A minibinder against the cell division protein ZapA

The binder covers a mixed surface on ZapA, a cell division protein from Betaproteobacteria. Several target helices present nonpolar side chains bordered by charged ones, and beside them lies the exposed edge of a β-strand. The 69-residue binder lays its helix across this surface and pairs its third strand with that edge.

Target sequence: MSKIVEINILGRDFQINCPDEEEEALIQSASYLNQKIDQLKESGVTGFDRLLLMASLNIIHESTNNNPENLTQLKLVQEKLNNFDKILDQALSNH

Starting binder: SPISLPGILLFLAMAARFAFRVERKIREDDEDEDIEVEFEDDDSGLRFSFFYDAENGTISADISFLDDN

Computed backbone of the complex, before any changes:
Amino acid sequence: MSKIVEINILGRDFQINCPDEEEEALIQSASYLNQKIDQLKESGVTGFDRLLLMASLNIIHESTNNNPENLTQLKLVQEKLNNFDKILDQALSNH
Amino acid sequence: SPISLPGILLFLAMAARFAFRVERKIREDDEDEDIEVEFEDDDSGLRFSFFYDAENGTISADISFLDDN
């Protein structure tokens, strides 16, 4: 079964349909992401992409207890976001 | 239930990126069309979808397992 959960990211609300059993993890992860973004903003970090990537890395780093795989995970996230941008470029093309 | 933290973070990052790009597009081009994109992440076994409803001005998203169809 799935359900709609309201999540706020960077001041924007999303209605997210997710599996019932994942609701708590989704809410907790979004809250944690926003907290890290706020900390980065207070330290002087700017730029939408930079804030999101750095916050995600900080969370992964904390959860993996300084595992060497952090740089690999970051690179994978960056590559997937780049691929997503290509999908968005096509979907947002105005012709 | 096995959605991994990296999978959730990727989904949230893509949701935020979608919203940012759509908002900029609407502001710059005064666009008034629905926009829908999908991304399949084999590493986490997840499908993400993102939808902008031009009639209501809302953004929604879906995260599910690839095997759920």

Every structure and binding outcome described here is a computational prediction, not a measurement. Each variant is compared with the reference, the best design so far, which is initially the starting binder. Replacements always refer to the binder, and target residues are marked as ZapA's or the target's.

The variant Val22→Phe + Glu31→Met + Phe39→Met is predicted to be a much weaker binder than the reference. Phe22 and Met31 gain contact with ZapA's Leu92, but Met39, in the first strand, loses the ring's packing against target Lys80. The whole binder shifts, and its helix gives up contacts with target Glu22, Ala25 and Ile60. Added nonpolar contact may be worth little when it comes with a displaced helix.

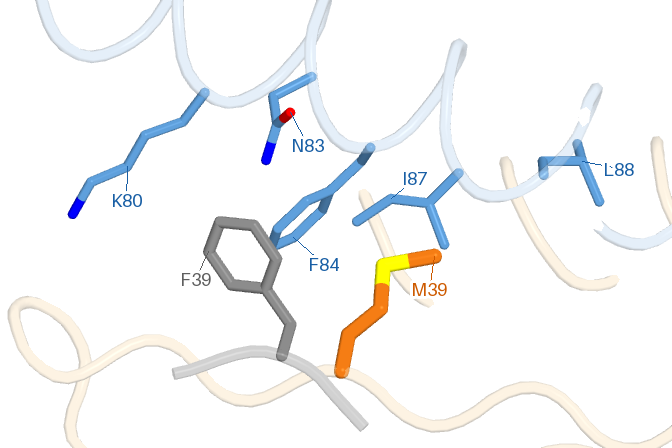
Phe39→Met beside target Lys80, Phe84 and Ile87, with the old side chain gray, the new one orange and target residues blue. Each close-up shows one of several predicted models, with close polar atoms joined by dashes; only those that persist from model to model count as bonds in the text.

With Leu9→Lys + Met14→Asp + Phe20→Tyr, the binder is expected to bind about as tightly, and the reference stays. Lys9 preserves the leucine's packing on ZapA's Ile59 and Ile60, probably through its hydrocarbon stem, and adds a hydrogen bond to the backbone of the former. The short Asp14 keeps target Phe84 but loses Lys80 and Leu81, while Tyr20 still rests on target Phe48. Gains and losses may cancel.

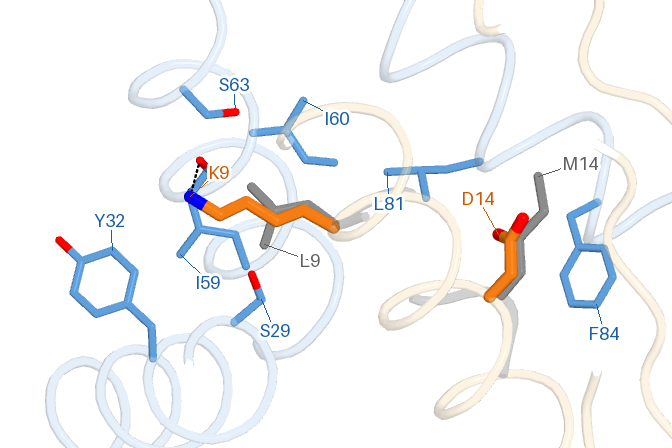
Leu9→Lys and Met14→Asp with target Ile59, Ile60, Leu81 and Phe84.

The predicted interaction suffers in the Arg21→Tyr + Asp62→Asn + Ile63→Val variant. The two strand replacements retain their contacts with ZapA's Asn17 and Cys18. In the helix, Tyr21 packs on target Leu88 and Leu92 as the arginine does, but cannot form its salt bridges with target Asp85 and Asp89. That lost charge pairing is the likeliest cause.

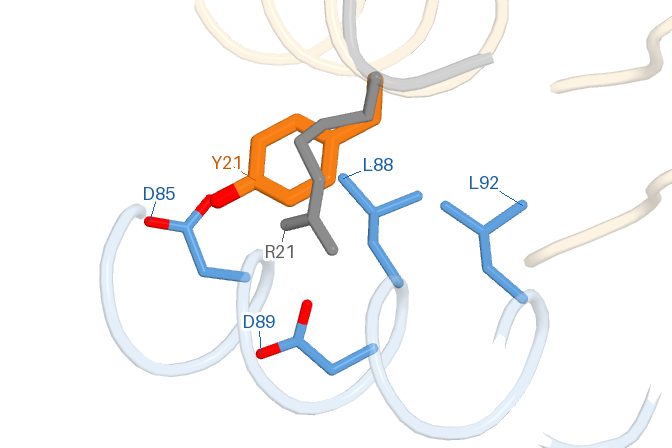
Arg21→Tyr with target Asp85, Leu88, Asp89 and Leu92.

For Ser1→Lys + Arg17→Val + Lys25→Val, the prediction is again looser binding. Val17 exchanges salt bridges with ZapA's Asp49 and Asp85 for packing on its Phe48 and Phe84. Val25 still meets target Leu92 but loses the hydrogen bond to its backbone, and residue 1 remains marginal. Besides removing polar contacts, the variant puts two β-branched residues into the helix, where they are generally unfavorable.

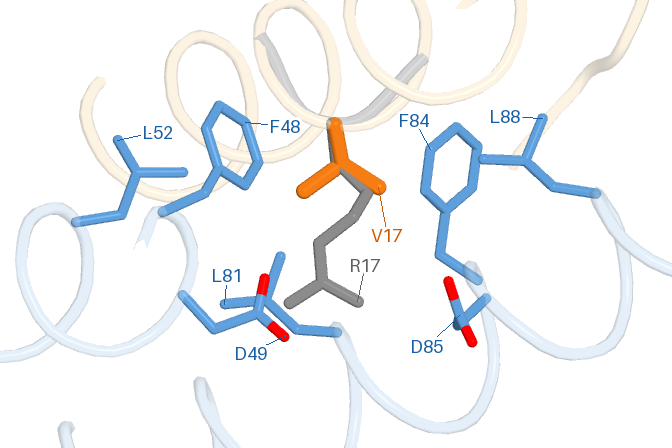
Arg17→Val with target Phe48, Asp49, Phe84 and Asp85.

Arg17→Gln + Phe20→Glu + Asp62→Ser makes little difference to modelled binding. Gln17 also gives up the salt bridges and packs on ZapA's Phe84, while Glu20 pairs with target Arg12 and Ser62 hydrogen-bonds to the backbone of target Asn17. Arg17 is therefore dispensable in this setting, perhaps because glutamine suits a helix or because the new salt bridge compensates.

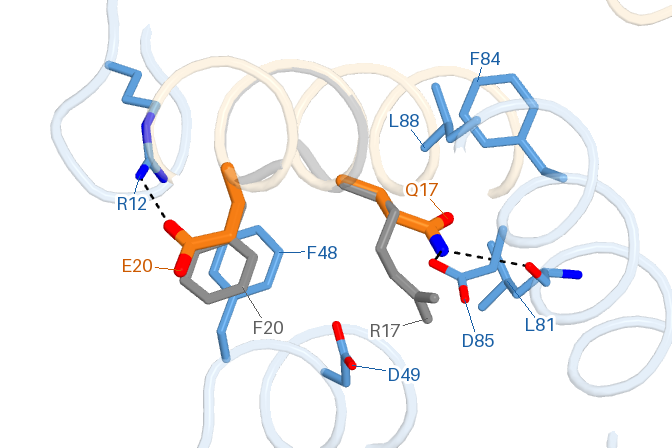
Arg17→Gln and Phe20→Glu with target Arg12, Phe48, Asp49, Phe84 and Asp85.

Bearing Leu10→Thr + Lys25→Leu + Glu38→Lys, the binder has roughly unchanged predicted strength. The smaller Thr10 largely withdraws from ZapA's Lys80 and Leu81. Leu25 keeps the packing on target Leu92 without the hydrogen bond, and residue 38 only grazes target Ile87 with either charge. Neither the packing at position 10 nor the hydrogen bond at 25 appears essential.

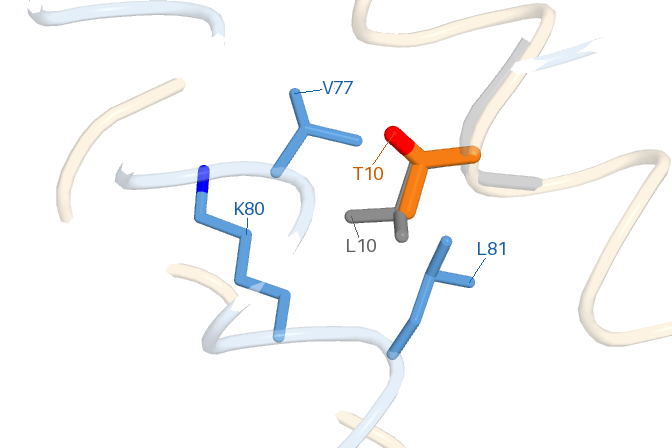
Leu10→Thr with target Val77, Lys80 and Leu81.

The variant Ile8→Ala + Ala15→Ser + Phe20→Leu is computed to be about as effective as the reference. Ala8 loses contact with ZapA's Ala25, Ser15 sits against target Phe14 as the alanine does, and Leu20 keeps target Phe48 while reaching Arg12. Position 20 seems not to need a ring, and position 15 accepts another small side chain.

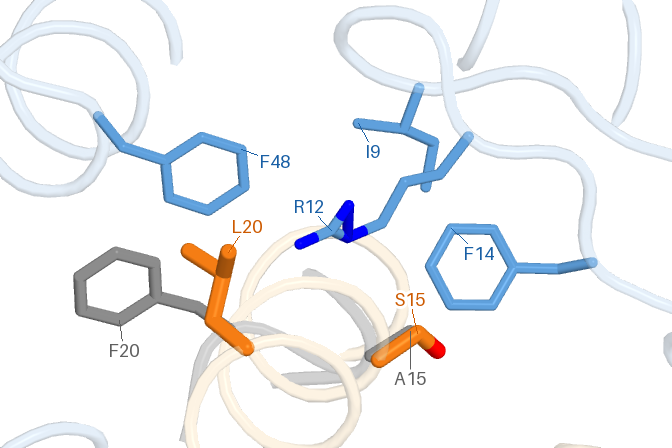
Phe20→Leu and Ala15→Ser with target Arg12, Phe14 and Phe48.

With Phe11→Tyr + Phe20→Ile + Ala61→Thr, binding is expected to be far less tight. Ile20 retains ZapA's Phe48, and Thr61 retains the backbone pairing with its Gln15 and Asn17. Tyr11 stays on target Ile16 but loses Leu26, as does the binder's Leu12. A hydroxyl may be unwelcome in this nonpolar region, although crowding by Thr61 or a helix penalty from Ile20 could also contribute.

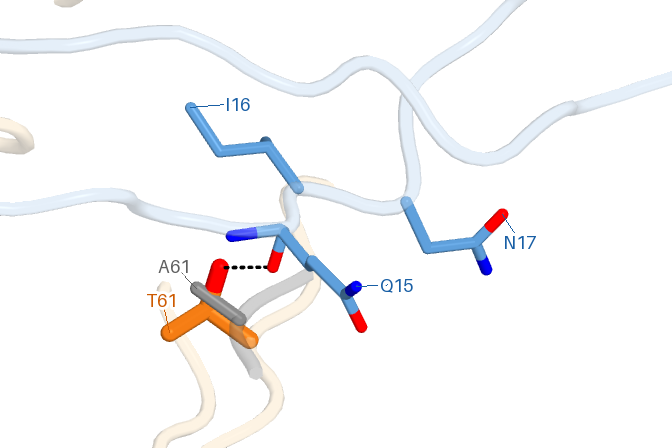
Ala61→Thr beside target Gln15, Ile16 and Asn17.

The predicted interaction benefits from Ala13→Leu + Glu33→Arg + Phe39→Tyr. Where alanine touches only ZapA's Leu52, Leu13 extends to Ser56 and Leu81, apparently filling spare room beside the helix. Arg33 hydrogen-bonds to the backbone of target Ala91 from a loop position that had no lasting contact. Tyr39 preserves the ring's packing on target Lys80, Phe84 and Ile87. The credit cannot be divided, and all three replacements pass into the new reference.

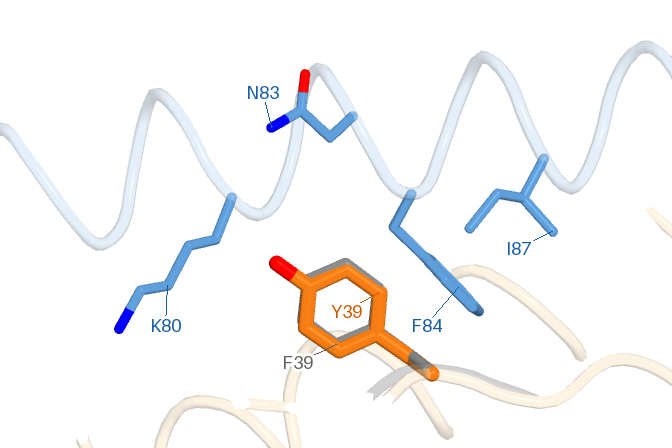
Phe39→Tyr with target Lys80, Phe84 and Ile87.

Leu9→Tyr + Leu13→Val + Lys25→Met is likely on par with this reference and is not carried forward. Tyr9 keeps ZapA's Ile59 and trades Ile60 for Ser29. Val13 retains only target Leu81, and Met25 packs on target Leu92, whose backbone now bonds to the binder's Arg33 instead. The leucine's full reach at position 13 is apparently not required in this combination.

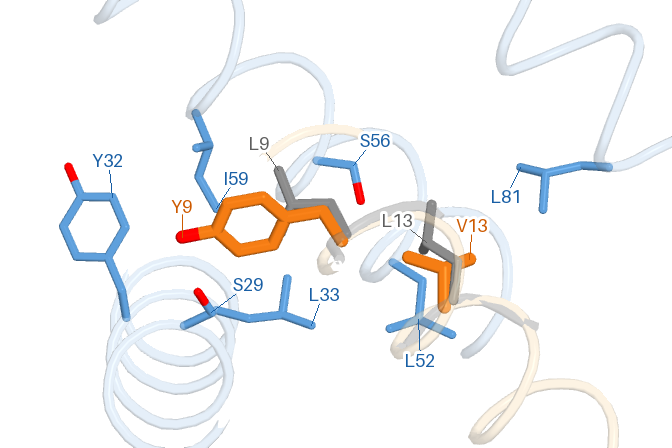
Leu9→Tyr and Leu13→Val with target Ser29, Leu52, Ser56, Ile59 and Leu81.

Leu12→Ile + Val37→Ala + Phe50→Arg makes predicted binding much weaker. Ile12 touches the same target residues as the leucine, so the visible damage lies in the binder's sheet. Ala37 loses ZapA's Ile87 and Leu88, and Arg50 abandons its Phe84. Thinning the nonpolar cover of this target helix is a plausible cause, and a charge at position 50 may also disturb the binder's own core.

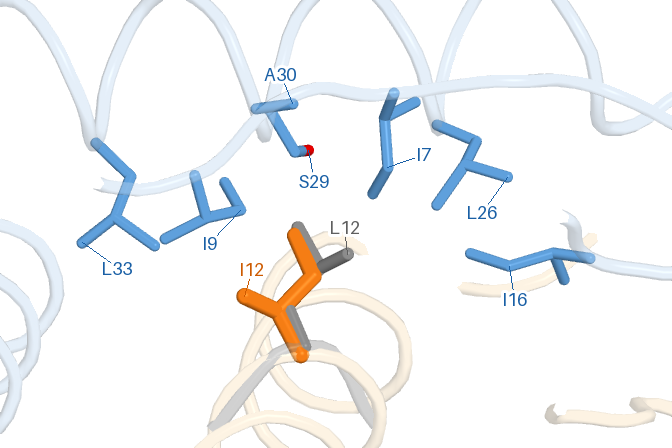
Leu12→Ile with target Ile9, Leu26, Ser29, Ala30 and Leu33.

Bearing Leu12→Tyr + Phe20→Glu + Ser60→Tyr, the binder is predicted to bind more strongly. Tyr12 occupies the leucine's pocket among ZapA's Ile9, Ser29, Ala30 and Leu33, reaches its Ile7, and hydrogen-bonds to the backbone of its Leu26. Tyr60 packs on target Gln15, which the serine only brushes. Glu20 leaves target Phe48 and lies near the like charge of Asp49, so the tyrosines are the more plausible source of the gain. This variant, with all three replacements, becomes the reference.

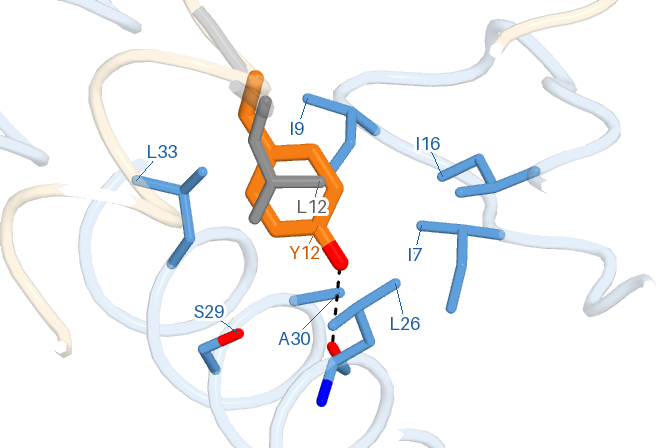
Leu12→Tyr with target Ile7, Ile9, Leu26, Ser29, Ala30 and Leu33.

The variant Met14→Phe + Ile59→Phe + Asp62→Ser is a weaker binder in the models. The new ring at position 14 adds ZapA's Leu81, and Phe59 packs on the target's Phe14 and pairs with the backbone of its Gln15. Ser62 loses its hold on target Asn17, but serine was tolerated here earlier. The contacts do not readily explain the decline, and the larger rings may introduce strain.

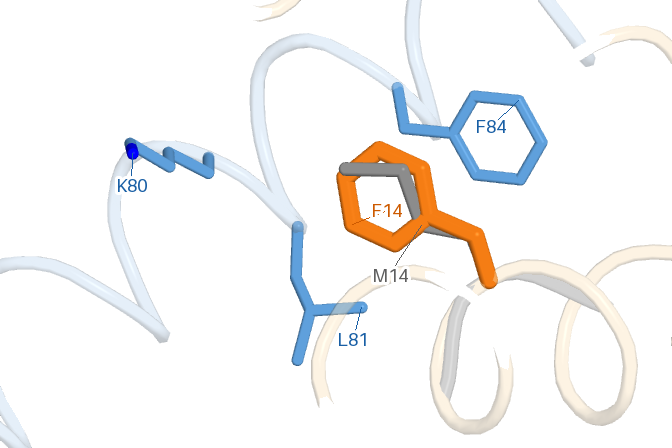
Met14→Phe with target Lys80, Leu81 and Phe84.

With Leu5→Asn + Leu9→Ile + Asp62→Ala, the binder is expected to bind less tightly. The polar Asn5 leaves ZapA's Ile59, Ile9 loses its Ile60, and Ala62 cannot hydrogen-bond to its Asn17. The binder's Ile3 also releases target Glu22, and Arg17 loses its salt bridge with target Asp49. A loosened start of the helix may account for part of the cost.

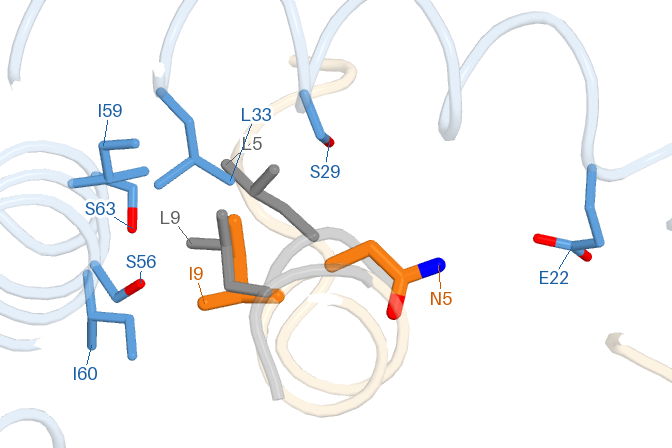
Leu9→Ile and Leu5→Asn with target Glu22, Ile59 and Ile60.

The modelled interaction suffers greatly in the Phe11→Tyr + Ala15→Val + Glu20→Ser variant. Ser20 removes the like-charge encounter with ZapA's Asp49 but makes little contact itself. Tyr11 and Val15 keep their target partners, Ile16 and Phe14, while the binder's Ala19 loses target Arg12. Tyr11 is shared with an earlier large decline, which casts suspicion on its hydroxyl, and valine may be too bulky where the helix passes close to the target strand.

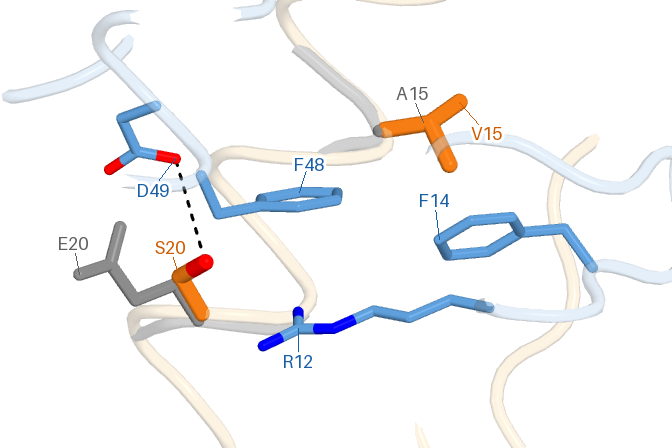
Glu20→Ser and Ala15→Val with target Arg12, Phe14, Phe48 and Asp49.

For Ile8→His + Tyr12→Trp + Arg21→Asn, binding is likely looser than in the reference. His8 adds a hydrogen bond to ZapA's Glu22 but loses its Leu26. Trp12 spreads onto target Phe14 and Ile16 and hydrogen-bonds to Ser29 in place of the Leu26 backbone. Asn21, like the earlier tyrosine, keeps the packing but forfeits the salt bridges with target Asp85 and Asp89. The repeated decline supports a role for Arg21 and leaves tryptophan's own effect uncertain.

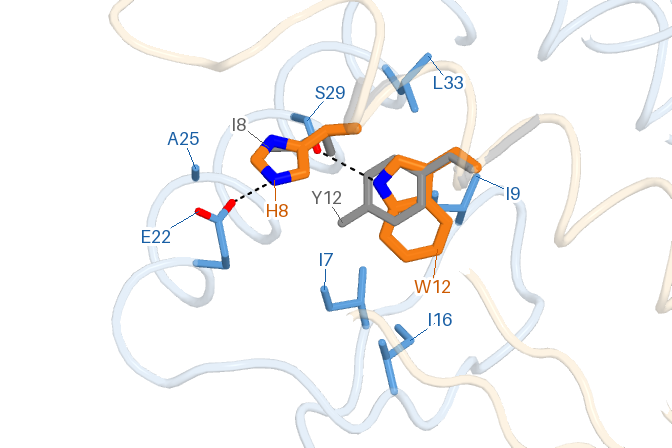
Tyr12→Trp and Ile8→His with target Ile7, Ile9, Ile16, Glu22, Ala25 and Ser29.

Ser1→Asn + Ala15→Gln + Glu20→Lys makes computed binding much weaker. Lys20 forms a salt bridge with ZapA's Asp49, but the binder's Arg17 loses its own, so the pairing merely changes hands. Asn1 makes no lasting contact, and Gln15 still lies against target Phe14. Since serine was tolerated at position 15 and both larger residues accompany steep declines, crowding is a reasonable inference.

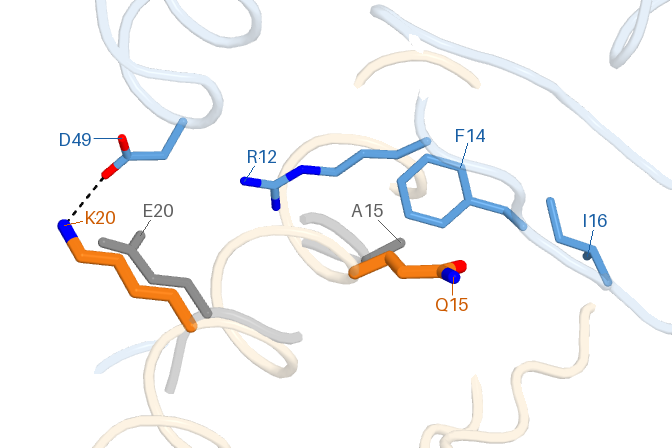
Ala15→Gln and Glu20→Lys with target Arg12, Phe14 and Asp49.

Bearing Leu13→His + Ile59→Lys + Asp62→Tyr, the binder is predicted to bind far less strongly. His13 keeps ZapA's Leu52 and Leu53 and hydrogen-bonds to its Ser56 and the Leu52 backbone, but these bonds may not repay the burial of a polar ring among leucines. Lys59 remains as peripheral as the isoleucine, and Tyr62 packs on target Asn17 without the aspartate's hydrogen bond. Any of the three could contribute.

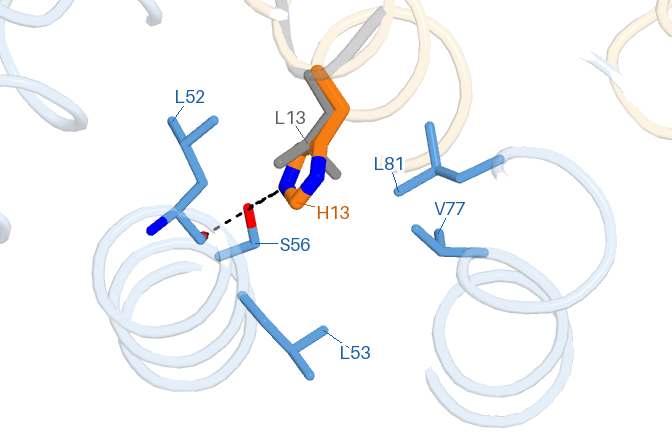
Leu13→His with target Leu52, Leu53, Ser56 and Leu81.

The best design overall is the starting binder with Leu12→Tyr + Ala13→Leu + Phe20→Glu + Glu33→Arg + Phe39→Tyr + Ser60→Tyr. It is predicted to bind better than the start, and its interface is modelled with confidence.

Final binder: SPISLPGILLFYLMAARFAERVERKIREDDEDRDIEVEYEDDDSGLRFSFFYDAENGTIYADISFLDDN

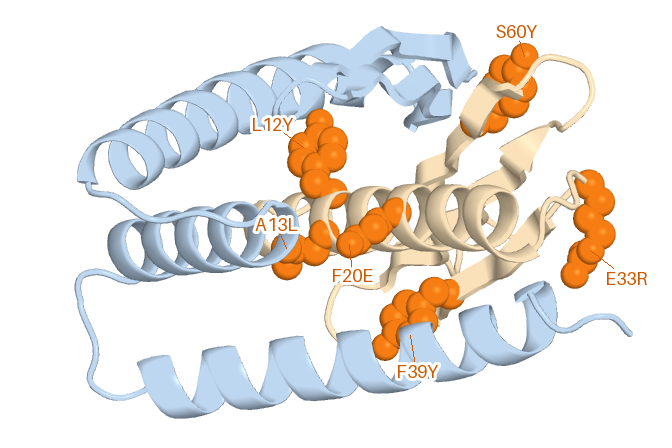
The final complex, with the target pale blue, the binder pale orange and side chains that differ from the start as orange spheres.

The predictions favor a helix with well-fitted side chains, though each preference is inferred from replacements made in groups. They favor tyrosine at binder position 12, where it can both pack and reach the backbone of ZapA's Leu26, and a nonpolar residue such as leucine at 13, facing target Leu52 and Leu53. Position 11 fares best as phenylalanine, position 15 as a small residue against target Phe14, and position 21 as arginine beside target Asp85 and Asp89. Outside the helix, they favor Val37, Phe50 and a ring at 39 over the target helix bearing Phe84, with Arg33 bonding to the backbone at its end. Binder residues 61 and 63 maintain the strand pairing, with Tyr60 on target Gln15 and a hydrogen-bonding side chain at 62.

Binder positions 9, 10, 20 and 25 accept several kinds of side chain. The changes to avoid, on these predictions, are a hydroxyl on the ring at 11, a polar ring at 13, bulk at 15, loss of the positive charge at 21, and small or charged residues in place of the sheet's nonpolar cover. Extra contacts alone do not ensure tighter predicted binding.